The target was a PTS EIIB type-4 domain-containing protein from Thermodesulfobacteriota.

Target sequence: MSLVLVRVDNRLIHGQVLEAWLPHVQADSIIVVDDEIANDSFRKLLMLAVVPKTVRVDVYNHQQFEGVPCSPLSSDAKVLVLFATPADALKAYRGGFHFSTLNLGNMHVGPQKCCISQTLYADCDDLDDLEQLAELGVDICAQCIPTDRKLHWDCHCRELRA

Starting binder sequence: QSAEDYAAKMRRDVASMRRHFREIVRNARKTLRAHRAGDGDGFRYYLLRLQESAEDFEDDVRHYDENFQRFFEELKREAQ

Computed backbone of the complex, before any changes:
């Protein structure tokens, strides 16, 4: 198993993932880790309906995801992992799912959120979570689709840099 | 930004809501047409577009609500 992308995207599975990232990184498996979606039979059914049959989709809550074996389900699997928020990525990391890079794709507008980029809005909790991931050694970058310029998260300045 | 600026933003949000609502209806019709034709690839494509247009509409509602709150706060400040 190899982790070909670990991404924060509040829309989870949508066109940027299915039509741009999946073919770019050649993922054959998608894992979604989200407590709300894992308990939502409609949202899970929709994800199964829009993903190509050649791509495996698994949806876990955080407790279930910690129970997934550290050994790969397939030694050849190319896995794309999706979190809705930085908090979810940090929680999975501290729960034993270690990754070296995190892609920030979409974080929607909301109360008390500041604009980091056109697709990324963050509040203080989001910024604290990103800082903790950076302190753990995670390389945090922003890139909506593979053809976009990759921008790096500078946790000291709390901004994106080329 | 002034109350007038936020009112203009709200008008643009409403225009965007109308556009995305039309896309929701269009994509729903195409999803159904693809289903009835046994077109599995078309069904997946238009169902994805339907989901995305619904999410775009939801984002418009969030932007409108934020702009309305700021519009109201500006009116209160201008009344002082």
């Amino acid at each position: 198993m190899s982790l070909v992308l670990v991404r924060v995207d509040n829309r989870l599975i949508h066109g940027q993932v299915l039509e741009a990232w999946l073919p770019h990184v050649q993922a054959d498996s998608i894992i979604v880790v989200d407590d709300e979606i894992a308990n939502d039979s409609f949202r899970k059914l929709l994800m199964l309906a829009v993903v190509p049959k050649t791509v495996r989709v698994d949806v876990y809550n955080h407790q279930q995801f910690e129970g997934v074996p550290c050994s790969p389900l397939s030694s050849d699997a190319k896995v794309l992992v999706l979190f809705a928020t930085p908090a979810d990525a940090l929680k999975a990391y501290r729960g034993g799912f270690h990754f070296s890079t995190l892609n920030l794709g979409n974080m929607h507008v909301g109360p008390q959120k500041c604009c980091i980029s056109q697709t990324l809005y963050a509040d203080c909790d989001d910024l604290d979570d990103l800082e903790q991931l950076a302190e753990l050694g995670v390389d945090i970058c922003a890139q909506c689709i593979p053809t976009d310029r990759k921008l790096h998260w500078d946790c000291h300045c709390r901004e994106l840099r080329a | 930004q002034s109350a007038e600026d936020y009112a203009a933003k709200m008008r643009r949000d409403v225009a965007s809501m109308r556009r995305h609502f039309r896309e929701i209806v269009r994509n729903a019709r195409k999803t159904l047409r693809a289903h009835r034709a046994g077109d599995g690839d078309g069904f997946r494509y238009y169902l994805l577009r339907l989901q995305e247009s619904a999410e775009d509409f939801e984002d418009d509602v969030r932007h409108y609500d934020e702009n309305f709150q700021r519009f109201f706060e500006e009116l209160k400040r201008e009344a002082q």

All structures and effects on binding were computational predictions, not measurements.

The first trial made the swap D56S in the binder's second helix, and predicted binding to the target was lower than for the starting design. D56 had formed a salt bridge with target R11, whereas the serine variant could not be placed reliably on the target. The negative charge probably helped hold the binder against that arginine, a role a small neutral side chain could not fill. D56 was retained.

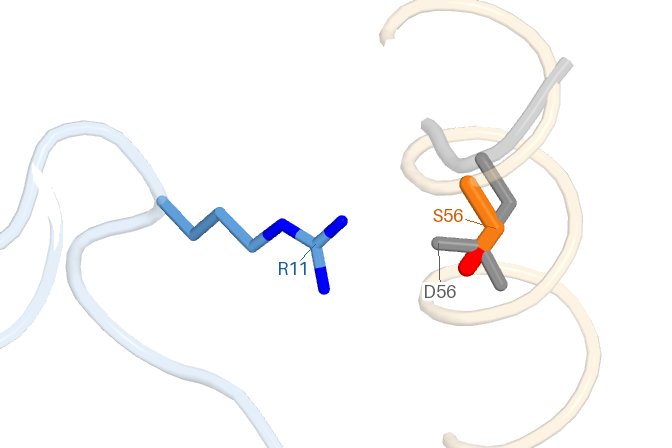
The D56S swap beside target R11, with the old side chain in gray, the new one in orange and the target residue in blue. Throughout, dashed lines are the polar contacts of just the one model drawn; some don't hold up in repeat predictions, and the text doesn't count them.

When the binder was edited by E55F, it was predicted to bind far more strongly. E55 had lain against target R11 and formed a salt bridge with it. F55 gave up the charge pairing but still rested on R11 and made a backbone hydrogen bond to it. Elsewhere, binder R44 met target P52, binder L48 reached target E19, and binder E52 gained a salt bridge with R11. The broad aromatic ring may have seated the whole helix better. This variant became the best design so far.

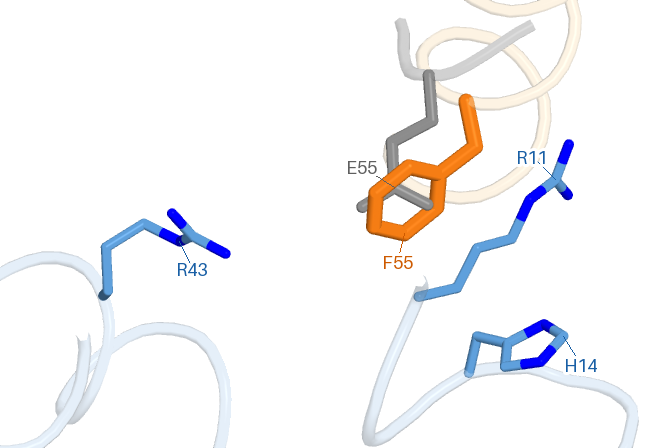
The E55F swap with target R11, H14 and R43.

The next trial tested Q51M, and modelled binding showed no clear shift in either direction. Binder Q51 had hydrogen-bonded to the backbone of target I13, while methionine leaned on target L46 instead. The nonpolar contact appeared to compensate for the lost polar one without surpassing it, and Q51 stayed.

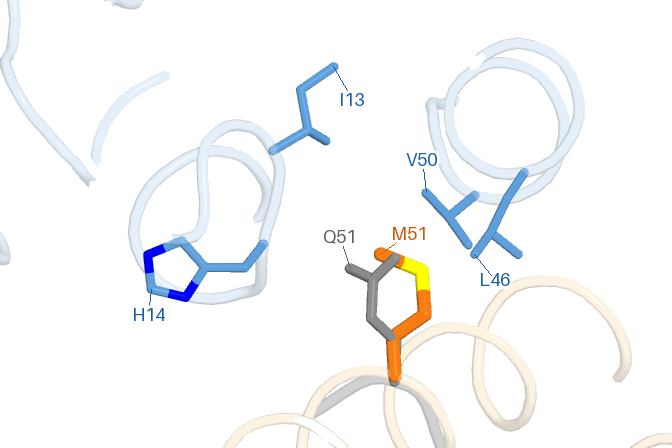
The Q51M swap with target I13, H14, L46 and V50.

The Q51S variant's affinity was estimated to be far lower than that of the best design so far. Serine lost the bond to the target I13 backbone and only grazed target L46. The hydrogen bonds from binder E52 to target H14 and from binder F55 to target R11 also disappeared. Unlike methionine, serine was probably too short to offer anything in exchange, and the swap was dropped.

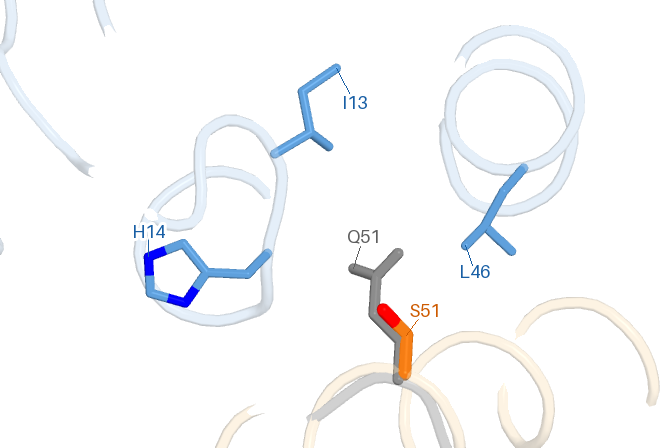
The Q51S swap with target I13, H14 and L46.

For R62G, predicted binding was much lower. Binder R62 had hydrogen-bonded to target H108 and lain along both H108 and V109, in a target loop. Glycine kept only a faint touch on V109. Binder D59 picked up a hydrogen bond to H108, but binder Q51 lost its bond to target I13. Removing the side chain likely loosened the hold on the loop, and glycine may also have destabilized the helix. R62 was kept.

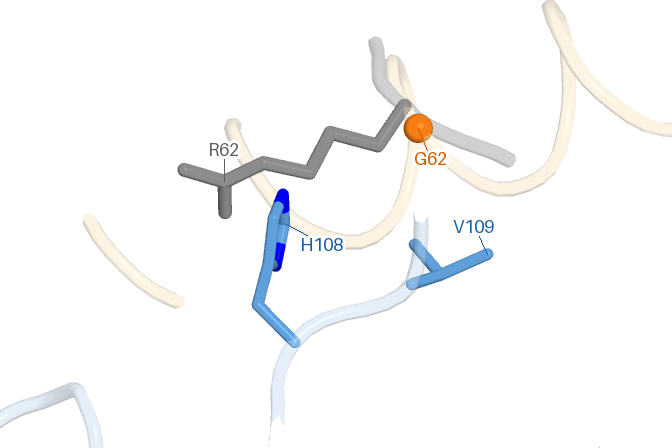
The R62G swap with target H108 and V109.

With R62W, the binder was expected to bind far less strongly. Tryptophan spread across target H108, V109, G110 and P111, while binder E58 gained contacts with target R11 and H108, and binder D59 bonded to H108. However, binder L47 left target L46, binder Q51 lost its bond to target I13, and binder E52 lost its salt bridge with R11. The bulky ring seemed to engage the loop at the expense of the rest of the interface, and it was not carried forward.

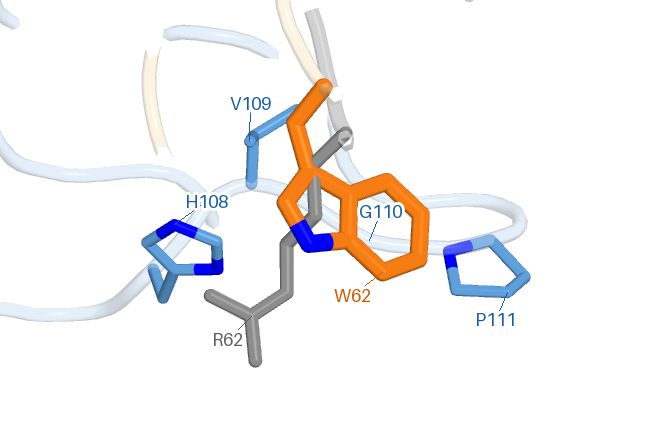
The R62W swap with target H108, V109, G110 and P111.

The L48H trial moved computed binding sharply downward. Binder L48 had nestled among target H14, L18, E19 and V50, and with histidine there the prediction settled on no dependable binding arrangement. A polar ring was presumably a poor match for a partly hydrophobic site that fitted leucine's shape. L48 remained.

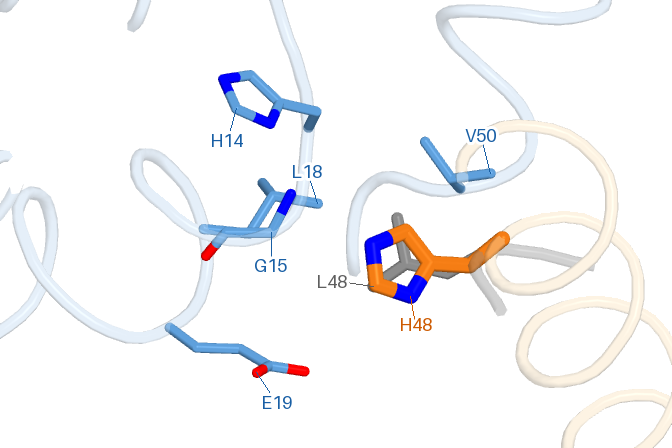
The L48H swap with target H14, G15, L18, E19 and V50.

The L47R variant's affinity was estimated to be far below that of the best design so far. Binder L47 had covered a nonpolar patch formed by target L46, A49 and V50. The variant's position on the target was uncertain, so its contacts could not be read, but a long, charged side chain would plausibly be costly to bury on that patch. The swap was discarded.

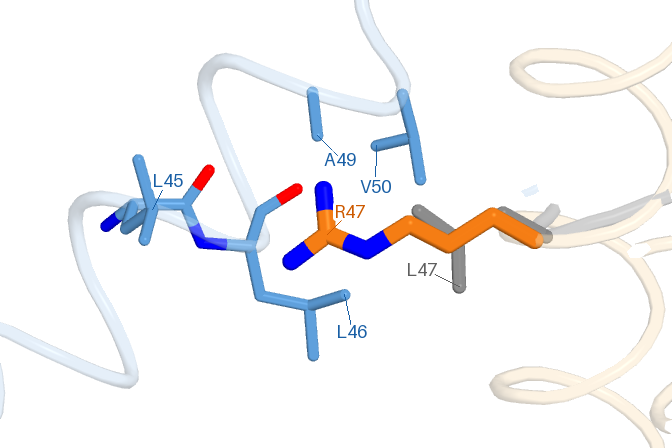
The L47R variant laid onto the earlier design's pose, with target L45, L46, A49 and V50.

For L48F, modelled binding was much lower. Leucine's fit against target H14, L18, E19 and V50 gave way to a complex that could not be predicted with confidence. Since phenylalanine is nonpolar, hydrophobicity alone did not seem sufficient here. Together with L48H, the result suggested that the site accepted a branched aliphatic side chain more readily than a flat ring, and leucine was again retained.

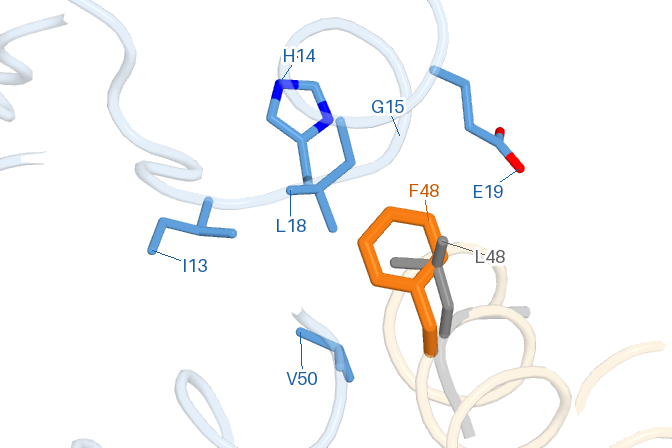
The L48F variant laid onto the earlier design's pose, with target I13, H14, G15, L18, E19 and V50.

Once edited by E66V, the binder was predicted to bind more strongly. E66 had rested against target V109, whereas valine sat farther along the loop, on G110 and P111. A compact nonpolar side chain probably suited these uncharged residues better than a carboxylate did. The gain came even though binder E52 lost its hydrogen bond to target H14 and binder R62 moved off V109. The variant carrying E55F+E66V became the best design so far.

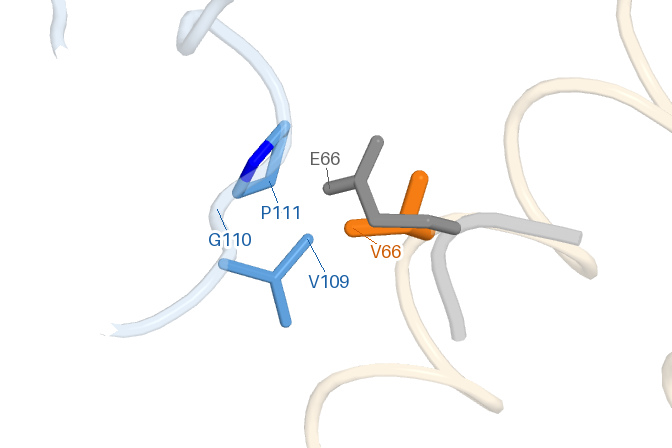
The E66V swap with target V109, G110 and P111.

In the R62N trial, the direction of predicted binding was downward. Arginine had lain against target H108, and asparagine touched target V109 instead. Binder E52 regained its hydrogen bond to target H14, but binder F55 lost its backbone bond to target R11. The shorter side chain apparently could not replace arginine's contact with H108, so R62 stayed.

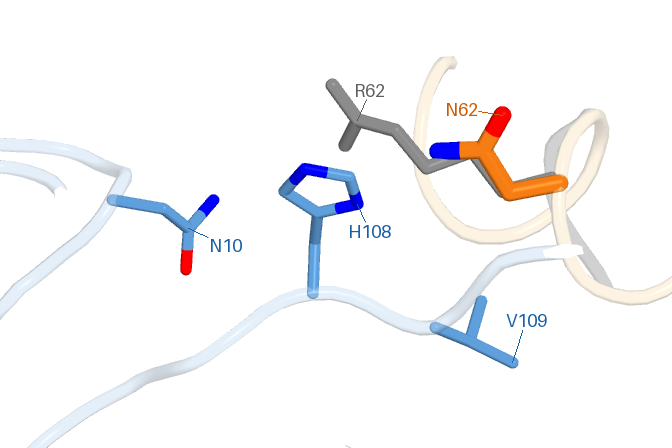
The R62N swap with target N10, H108 and V109.

The F55E variant's affinity was estimated to be lower than that of the best design so far. This swap restored the starting residue, now with V66 present. F55 had contacted target R11 and H14 and made a backbone hydrogen bond to R11. Glutamate merely lay against R11, and binder E52 also stopped resting on H14. Aromatic surface again appeared more useful here than a complementary charge, and F55 was kept.

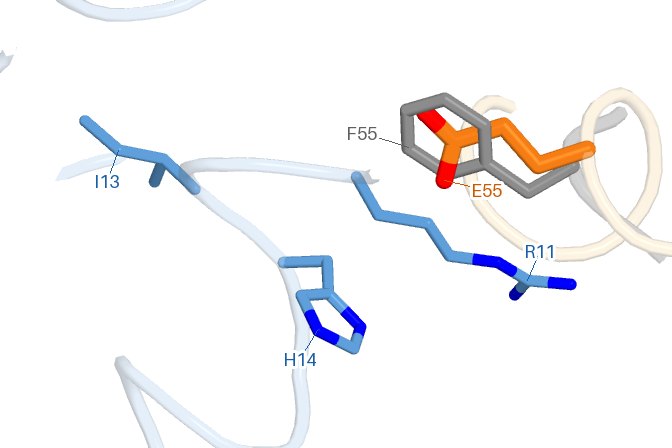
The F55E swap with target R11, I13 and H14.

For E52D, predicted binding was higher. E52 had leaned on target H14 and hydrogen-bonded to the backbone of target G15. Aspartate kept the G15 bond without the H14 contact, and binder Q51 gained a contact with target L46. Making the same bond with a side chain one carbon shorter may have let the helix sit more snugly. The best design so far now carried E52D+E55F+E66V.

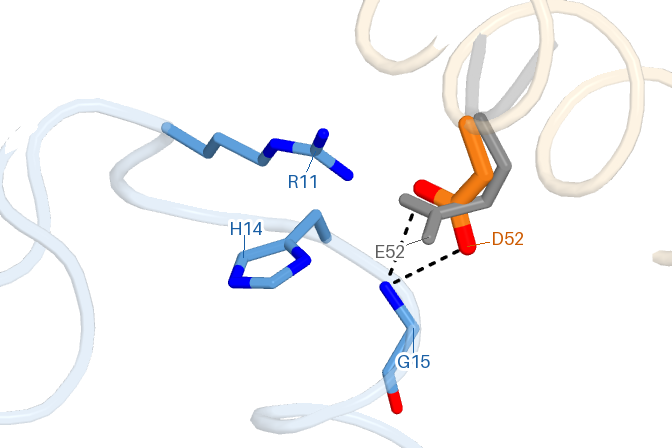
The E52D swap with target R11, H14 and G15.

With R70K, the binder was expected to bind about as strongly as before. R70 had only brushed target P111 and K113, and lysine made no lasting contact. The position seemed too peripheral for an exchange of positive side chains to matter, and R70 was left in place.

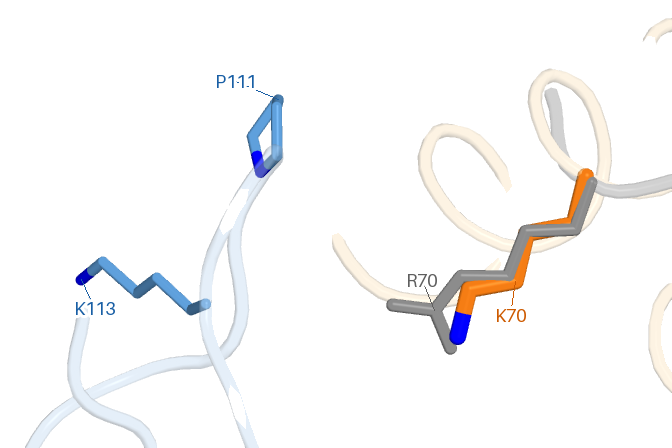
The R70K swap with target P111 and K113.

The S2T trial left computed binding essentially level. This position lay in a loop at the binder's N-terminus, where neither serine nor threonine consistently touched the target, which probably explained the lack of effect. The swap was not adopted.

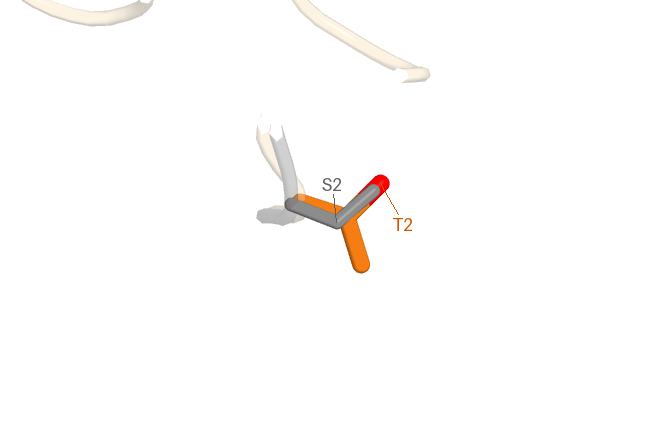
The S2T swap, with no target residue close enough to be drawn.

The R62H variant's affinity was estimated to be below that of the best design so far. Where arginine had rested against target H108, histidine only skimmed H108 and V109. Taken with the glycine, tryptophan and asparagine variants, this suggested that the position needed a long, flexible side chain able to reach H108 without disturbing contacts elsewhere. R62 was retained.

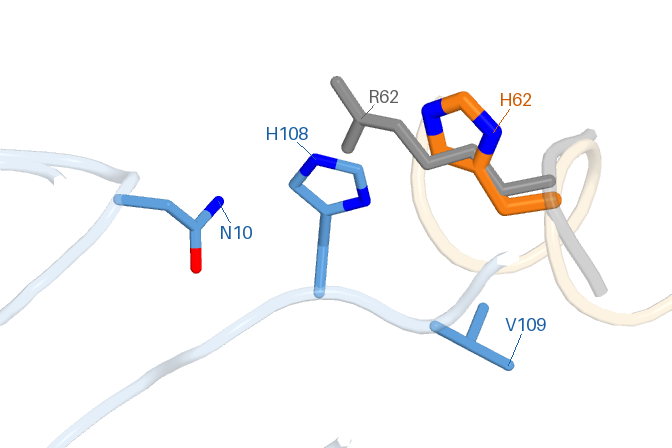
The R62H swap with target N10, H108 and V109.

The best design overall carried E52D+E55F+E66V. Its interface was modelled with confidence, and it was predicted to bind far more strongly than the starting design.

Final binder sequence: QSAEDYAAKMRRDVASMRRHFREIVRNARKTLRAHRAGDGDGFRYYLLRLQDSAFDFEDDVRHYDVNFQRFFEELKREAQ

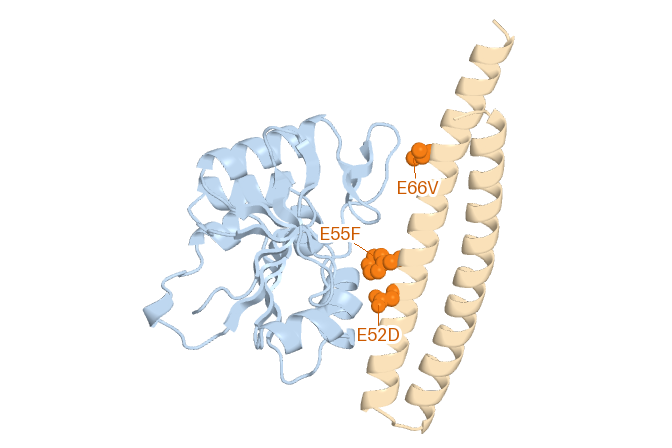
The whole final complex, with the target in pale blue, the binder in pale orange and the side chains that differ from the start as orange spheres.

Overall, the predictions favored a binder that met this target along one helix. At one end, they favored leucines at binder positions 47 and 48, the first against target L46, A49 and V50 and the second among target H14, G15, L18, E19 and V50. In the middle, they favored binder Q51 and the short, acidic D52 for bonding to the target backbone at I13 and G15, with methionine tolerated at 51. Target R11 was best served by aromatic F55 and acidic D56 on the binder. At the other end, the target loop suited a long arginine at binder position 62 against H108 and a small nonpolar valine at 66 against G110 and P111. Binder R49 and D59 formed salt bridges with target E19 and R11, respectively, and binder R44 and H63 added packing, though none of these was varied.

The predictions disfavored arginine at binder position 47, rings at 48, serine at 51 or 56, glutamate at 52, 55 or 66, and every replacement tried for R62, including a bulky one that covered more of the target loop while contacts elsewhere gave way.